Tuning a nanobody against bacterial dihydrofolate reductase

The target, a bacterial dihydrofolate reductase: MAICMIAAVGKNLELGKGNDLIWHFKDDMAFFKETTMGSSVIMGRKTFESLPKALPRRKNIVITTRKDYEAEGATVVNSIENALKEVDSDNAFIIGGGDIYKQFLPMADKLYLTEIEADCDDAQVFFPAFNKDEYDKELLASYYDKGVHFSHICYTKNNN

The starting nanobody: EVQLVESGGGVVQPGRSLRLSCAASGFTLSNDFSHWVRQAPGKGLEWIGNIAPNGRKAYNPSLKSLVTISRDDSTNTLYLQMNSLRAEDTAIYYCAREENNIGNDLDDDFDFDSWGKGTLVTVSS

This is the structural model for those sequences.
Amino acid sequence: MAICMIAAVGKNLELGKGNDLIWHFKDDMAFFKETTMGSSVIMGRKTFESLPKALPRRKNIVITTRKDYEAEGATVVNSIENALKEVDSDNAFIIGGGDIYKQFLPMADKLYLTEIEADCDDAQVFFPAFNKDEYDKELLASYYDKGVHFSHICYTKNNN
Amino acid sequence: EVQLVESGGGVVQPGRSLRLSCAASGFTLSNDFSHWVRQAPGKGLEWIGNIAPNGRKAYNPSLKSLVTISRDDSTNTLYLQMNSLRAEDTAIYYCAREENNIGNDLDDDFDFDSWGKGTLVTVSS
């Protein structure tokens, strides 16, 4: 089982903030869907509740310590360890939010980052800093859309 | 200044319905997660449900058939509709604000950013 993280980030690793941060690119939405389809996806409660519904054709795993929580279309667990026990695919995709990314980063085998060449001055949530020397970098694709450059990059943990 | 003010509590007979209101000021309800929580006498806090910024709702499974949460964005007001009230529904009812900050996805222990003072509902014959 490989642990993969997938996120869209700005120049300073900005993940965004609520309704005020909108990096909506058609090619990024397609990339997310294609990359995660058929795999288990792991997320926190607020990330799940921000979706219109559970992601179709992916096993949705939601981490929360809230005792009386039920998530339609998802498996609810109370720890990272229990989340990993629920994975039913060769790859597990961590899809957010910030605390979840931070917790999984030390064990991640791959980081699928959409690197957006834009800033967000009022961002409140950031992808955890990581040492790029610990990874082999592969550029998957580059785009220009709505006046912004962005790239799909895969960082694979090296064994060195 | 962020404020949440609950109203609509009082004494109600079993089997009746009651709608609680939570007037919000100092922030826009639709930008954050809004929660209803209650505390019965001598008991801990019980989460009733929430409404997300996009309008998606979630409920405590044990209360789901008895309650409805709604939000009126034009008046910045949160509502809790309660039906078929029972004596065990006697409690102080609070509304609470949870910031729309996906960095805090693991914070589920009633550590909400703002709380109202509560409104007492007494279900009594």

The site centers on two helical stretches of the target, R45 to S50 and G98 to I100, with the loop from T65 to E70 alongside. The nanobody's third binding loop, CDR3, reaches the start of both helices, where its D105 hydrogen bonds to the target backbone and its E98 pairs with the target's R45 and K46. F33 from CDR1 and several CDR2 residues cover the area around target E49, while the framework leans on target R66, D68 and E70. Residues are numbered sequentially along each chain, not by an antibody scheme.

All structures and binding effects here are model predictions, so experiments might tell a different story. Each step makes one swap in the template, meaning the best design so far.

1. D109E, in CDR3, is predicted to be neutral. The aspartate has no lasting contact with the target, while glutamate, with the same charge and one more methylene, reaches far enough to rest against target R66. That added touch brings no clear advantage, and the template keeps D109.

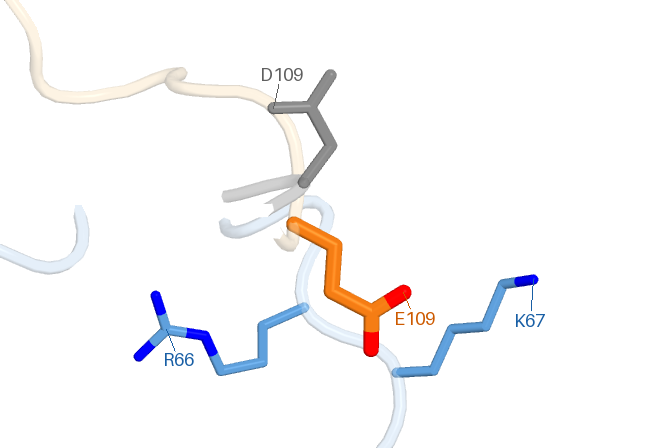
D109E near target R66 and K67, with the old side chain in gray, the new one in orange and target residues in blue. Here and below, any dashes link polar atoms that lie close in one sampled model; the description keeps to bonds found in a majority of the models.

2. With D108Y, one position earlier, the nanobody is expected to be a weaker binder. D108 only grazes target T65 and R66, yet with tyrosine there the model cannot place the nanobody reliably. The ring may be too bulky, or the aspartate may help through its charge or by shaping CDR3. The swap is dropped.

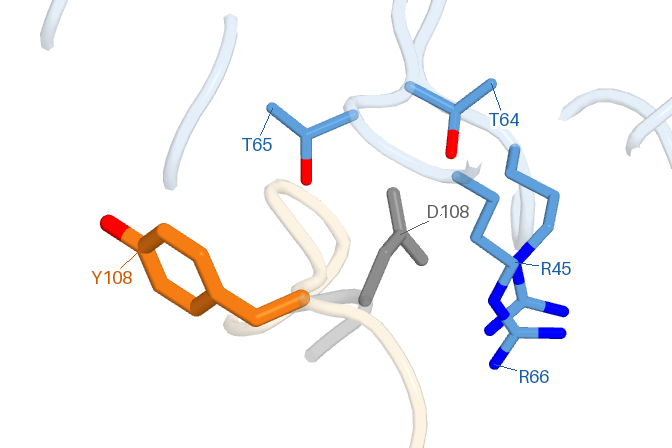
D108Y with target R45, T64, T65 and R66.

3. N31L, in CDR1, leaves predicted binding about where it was. The asparagine brushes target N19, and the leucine hydrogen bonds to it through the main chain, something that needs no particular side chain. Elsewhere, binder K64 gains a salt bridge to target E70, and binder R56 stops resting on target E49. These shifts may offset one another, and the template is unchanged.

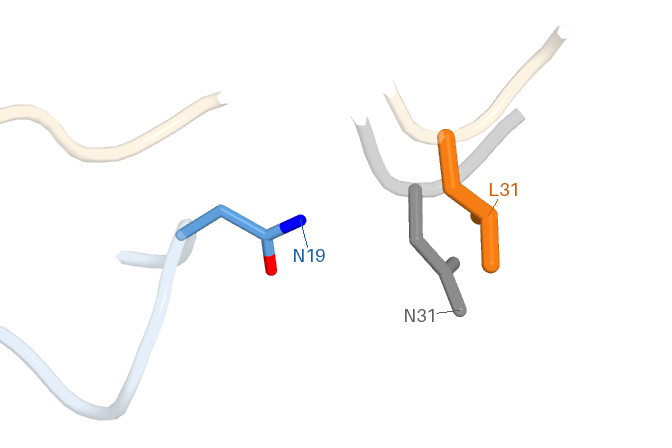
N31L beside target N19.

4. F33Y, also in CDR1, is computed to be strongly unfavorable. The phenylalanine lies against target K46 and E49, charged residues whose hydrocarbon stems can offer a ring a nonpolar surface. Tyrosine adds only a hydroxyl, but the variant has no trustworthy binding arrangement. Perhaps that hydroxyl lacks room, or would be buried without a partner. F33 stays.

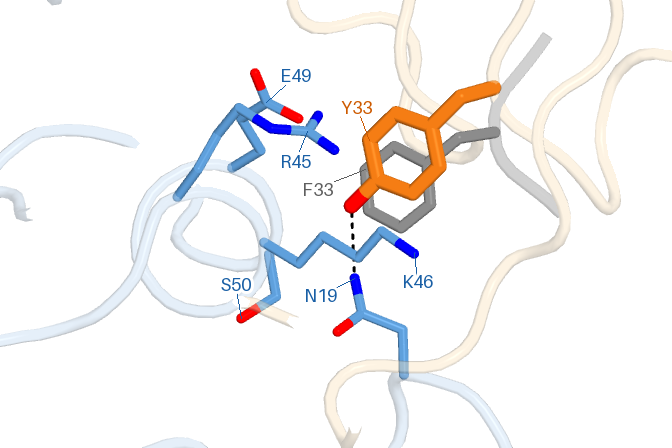
F33Y among target N19, R45, K46, E49 and S50.

5. For N101V, in CDR3, the predicted effect is negative. N101 makes only glancing contact with target K46 and V125, but valine leaves the nanobody's placement uncertain. Such light contacts do not explain the loss. One possibility is that valine, which branches close to the backbone, resists a loop shape that asparagine adopts easily. The template retains N101.

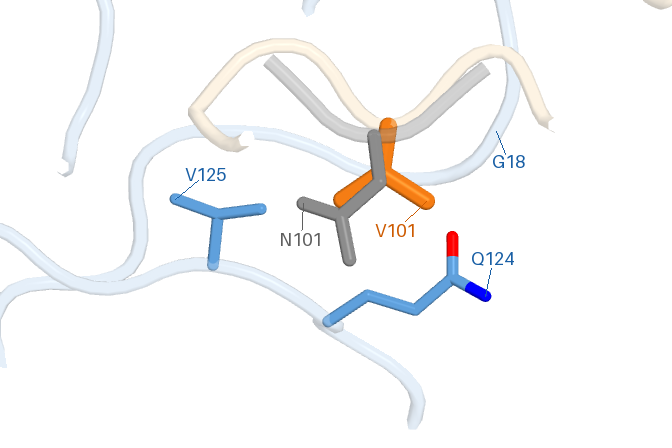
N101V with target G18, Q124 and V125.

6. I102L makes the nanobody more likely to bind, by the model. Both versions of this CDR3 residue form a backbone-to-backbone hydrogen bond with target G98, and leucine gives up the isoleucine's contact with target V125. The contacts therefore offer no obvious reason for the gain, though moving the branch away from the backbone may let the loop sit more comfortably. L102 enters the template.

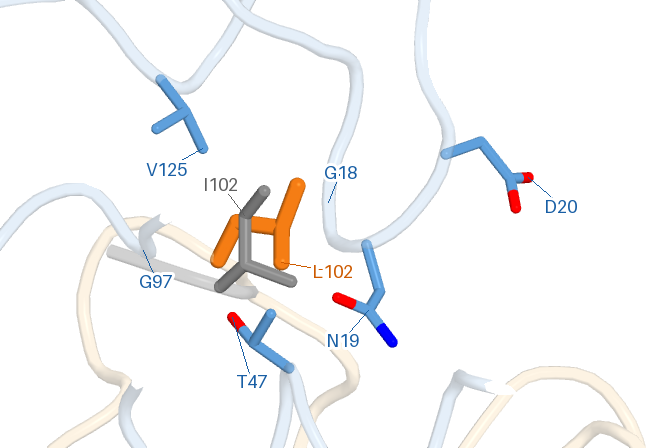
I102L surrounded by target G18, N19, D20, T47, G97 and V125.

7. D109E returns, now alongside L102, and is computed to make no real difference. Either acid merely skims target T65, R66 and K67, and in the variant binder D105 loses its hydrogen bond to the backbone of target G44. Extra reach at position 109 seems to matter little on either template, so the aspartate remains.

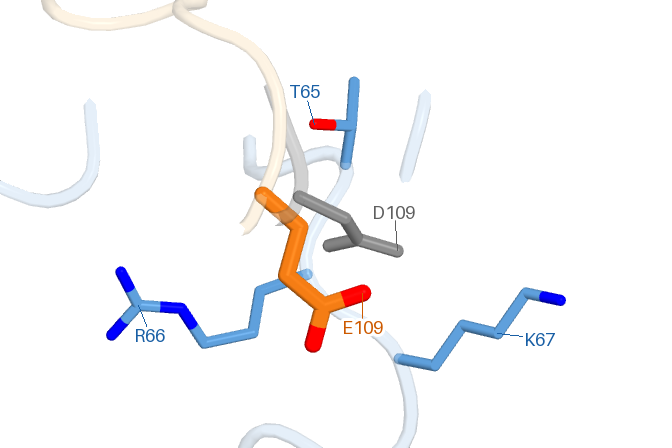
D109E next to target T65, R66 and K67.

8. The predicted effect of E99P, in CDR3, is neutral. Binder E99 hydrogen bonds to target K46 through its backbone, and proline preserves that bond. Since proline has no backbone NH to donate, the carbonyl is presumably the working group, which would explain why the acidic side chain is dispensable. The swap is not carried forward.

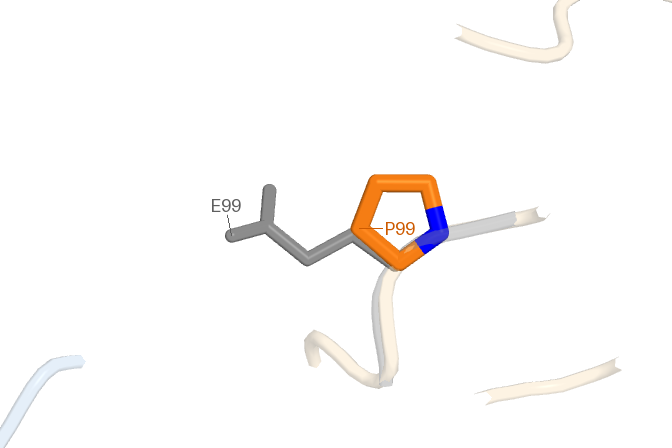
E99P, with no target residue near enough to be drawn.

9. D105E, in CDR3, is predicted to be beneficial. The aspartate hydrogen bonds to the backbone of target G44, K46, T47 and G97, and to the T47 side chain. Glutamate keeps this pattern with R45 in place of G44, and also settles against target D99 and I100. The backbones of binder E105 and L106 both gain bonds to target D99. In exchange, binder L106 leaves target I63, and binder D107 loses its links to target R45 and T64. The start of a helix exposes backbone NH groups that welcome a negative charge, and the longer acid plausibly reaches them while seating the loop better against the second helix. E105 joins L102 in the template.

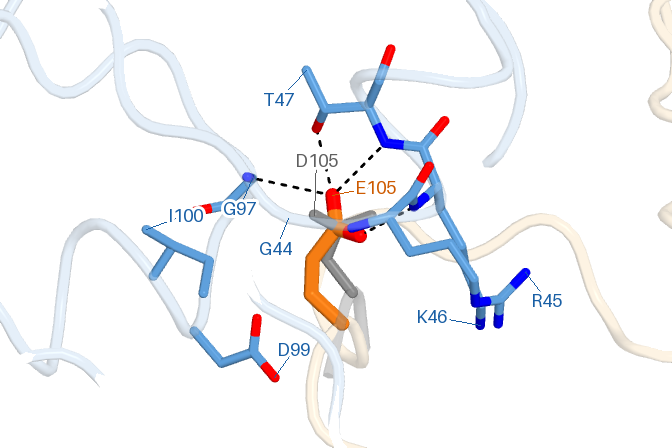
D105E with target G44 to T47, G97, D99 and I100.

10. With E105Y at that same position, the design is expected to be a much weaker binder. The glutamate ties together the backbone of target R45, K46, T47 and G97, whereas the tyrosine variant yields no dependable model of the complex. A large, uncharged ring probably can neither fit this niche nor replace the carboxylate's hydrogen bonds. E105 is kept.

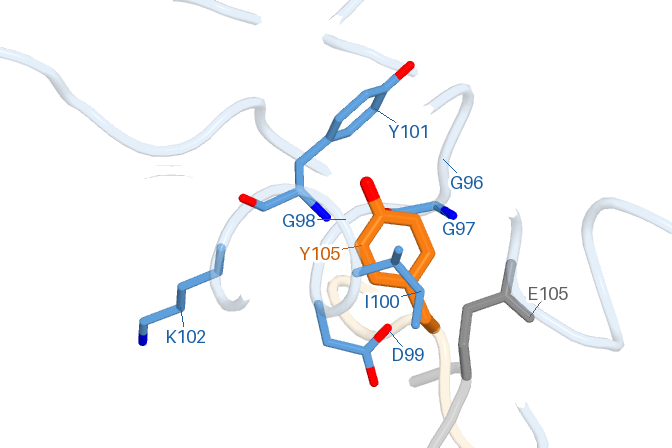
E105Y laid onto the template's pose, near target residues G96 to K102.

11. E98A, at the base of CDR3, is predicted to be highly deleterious. In the template, E98 forms salt bridges with target R45, K46 and R66 and also lies along K46. Alanine has neither the charge nor the reach, and the model no longer settles on a binding position. This basic patch appears to need an acidic partner, and the template holds on to E98.

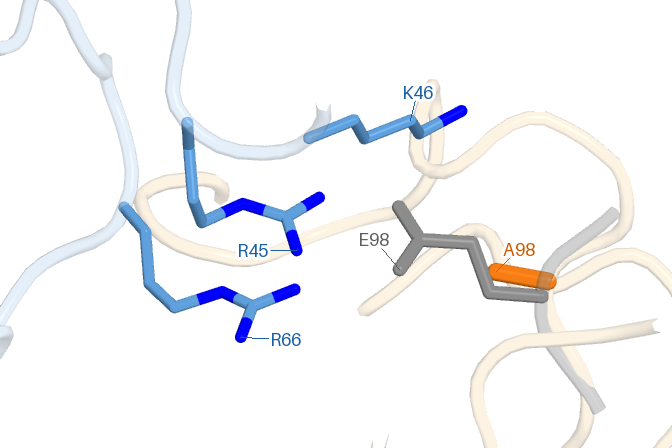
E98A overlaid on the template's pose, with target R45, K46 and R66.

12. L106I leaves the nanobody less likely to bind, by the model. This CDR3 leucine nestles against target D99 and I100. Isoleucine keeps the I100 contact and the backbone hydrogen bond to D99, but loses the packing against D99. Binder D107 regains its salt bridge with target R45, which is not enough to compensate. Because the two side chains are isomers, shape is the likely cause, and leucine stays.

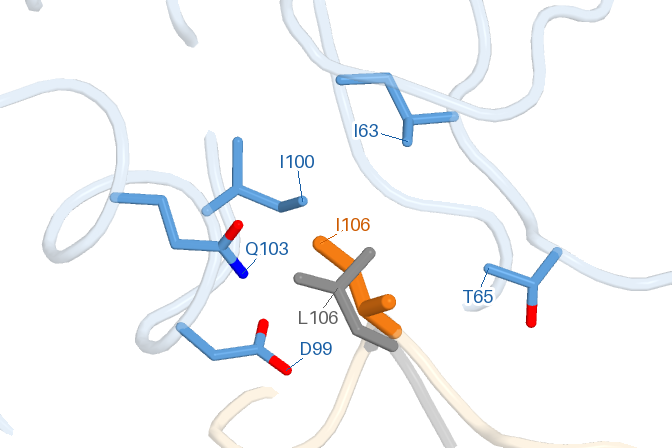
L106I among target I63, T65, D99, I100 and Q103.

13. Shortening the binder's glutamate with E99D is computed to be neither favorable nor unfavorable. The backbone hydrogen bond to target K46 persists, and the aspartate adds a salt bridge to the same lysine. Ion pairs often gain little, because both partners must shed water to form them. Glutamate, proline and aspartate all fare alike here, suggesting that the backbone does the work. The template keeps E99.

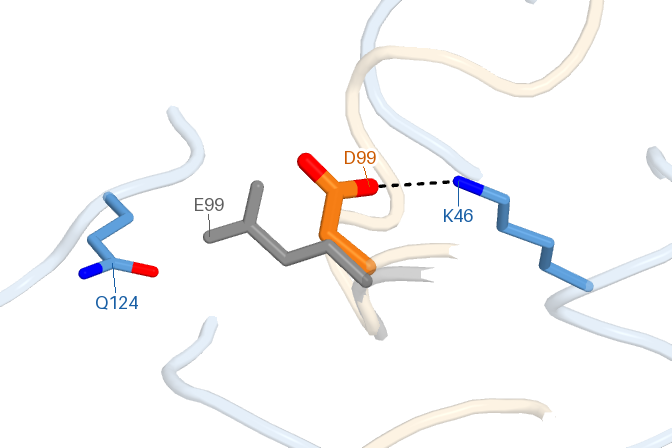
E99D beside target K46 and Q124.

14. N100G, in CDR3, gives what is expected to be a stronger binder. The asparagine rests on target N19 and bonds to it backbone to backbone, while glycine keeps only a main-chain hydrogen bond. Its neighbor, binder N101, now fits against target G18, Q124 and V125. Meanwhile binder E98 loses its salt bridge to target K46, and binder E105 loses packing with target G97 and D99. Glycine's small size and flexibility may be what lets N101 move in, apparently outweighing those losses. G100 is added to the template.

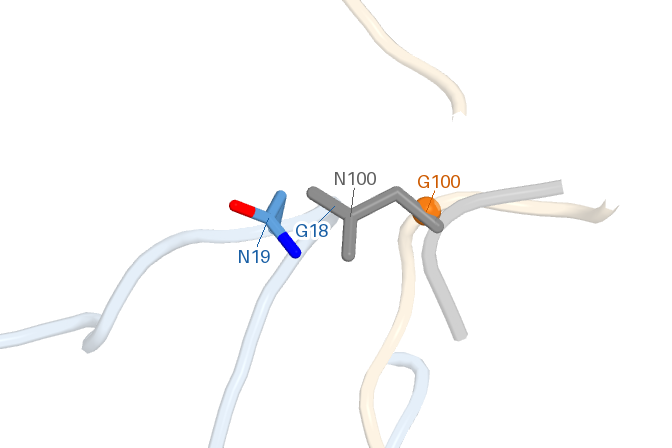
N100G with target G18 and N19.

15. The predicted effect of D107S, also in CDR3, is positive. In the current template the aspartate has no stable partner on the target. Serine makes a backbone hydrogen bond to target T65, and binder E105 gains close contact with target G97 and I100. The benefit may be indirect: removing an unpaired charge from a very acidic loop could ease repulsion and help it settle. S107 is adopted.

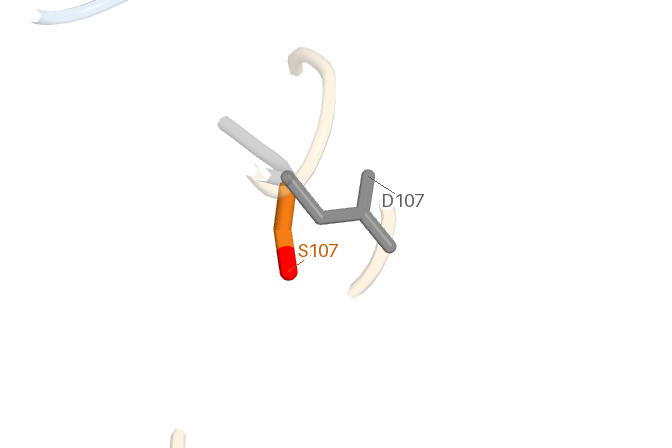
D107S, with no target residue within drawing range.

The best design overall carries N100G, I102L, D105E and D107S, all in CDR3. It is expected to be a much stronger binder than the starting nanobody, and its interface is modelled with confidence.

Its sequence: EVQLVESGGGVVQPGRSLRLSCAASGFTLSNDFSHWVRQAPGKGLEWIGNIAPNGRKAYNPSLKSLVTISRDDSTNTLYLQMNSLRAEDTAIYYCAREEGNLGNELSDDFDFDSWGKGTLVTVSS

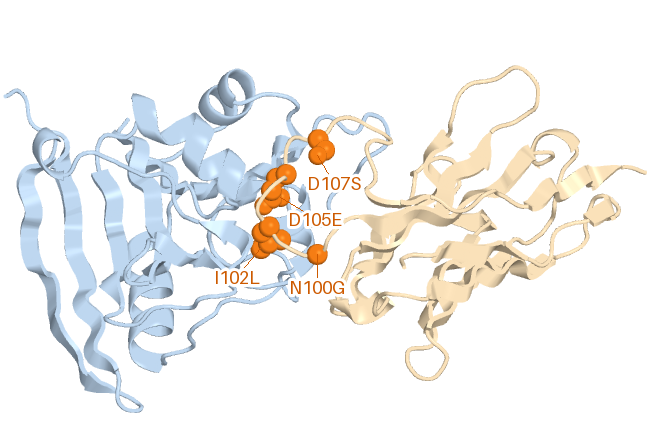
The whole final complex, with the target in pale blue, the nanobody in pale orange and the side chains that differ from the start as orange spheres.

So what does this target want from a binder? The predictions favor acids at two nanobody positions. At 105, a carboxylate engages the backbone of target R45 to T47 and G97, with glutamate preferred to aspartate. At 98, glutamate faces the basic patch, pairing with target R45 in the final complex. Around these anchors, the model favors nonpolar side chains of the appropriate shape: phenylalanine at 33 against target K46, and leucine over isoleucine at both 102 and 106. In the final design, L102 lies against target K46 and T47, and L106 against target D99, I100 and Q103.

Much of the rest of CDR3 meets the target through its backbone, and there the predictions favor glycine at 100, asparagine at 101 and serine at 107. They argue against tyrosine at binder positions 33, 105 and 108, valine at 101 and alanine at 98. Positions 31, 99 and 109 tolerate the swaps tried, but added contacts there bring no clear gain in predicted binding.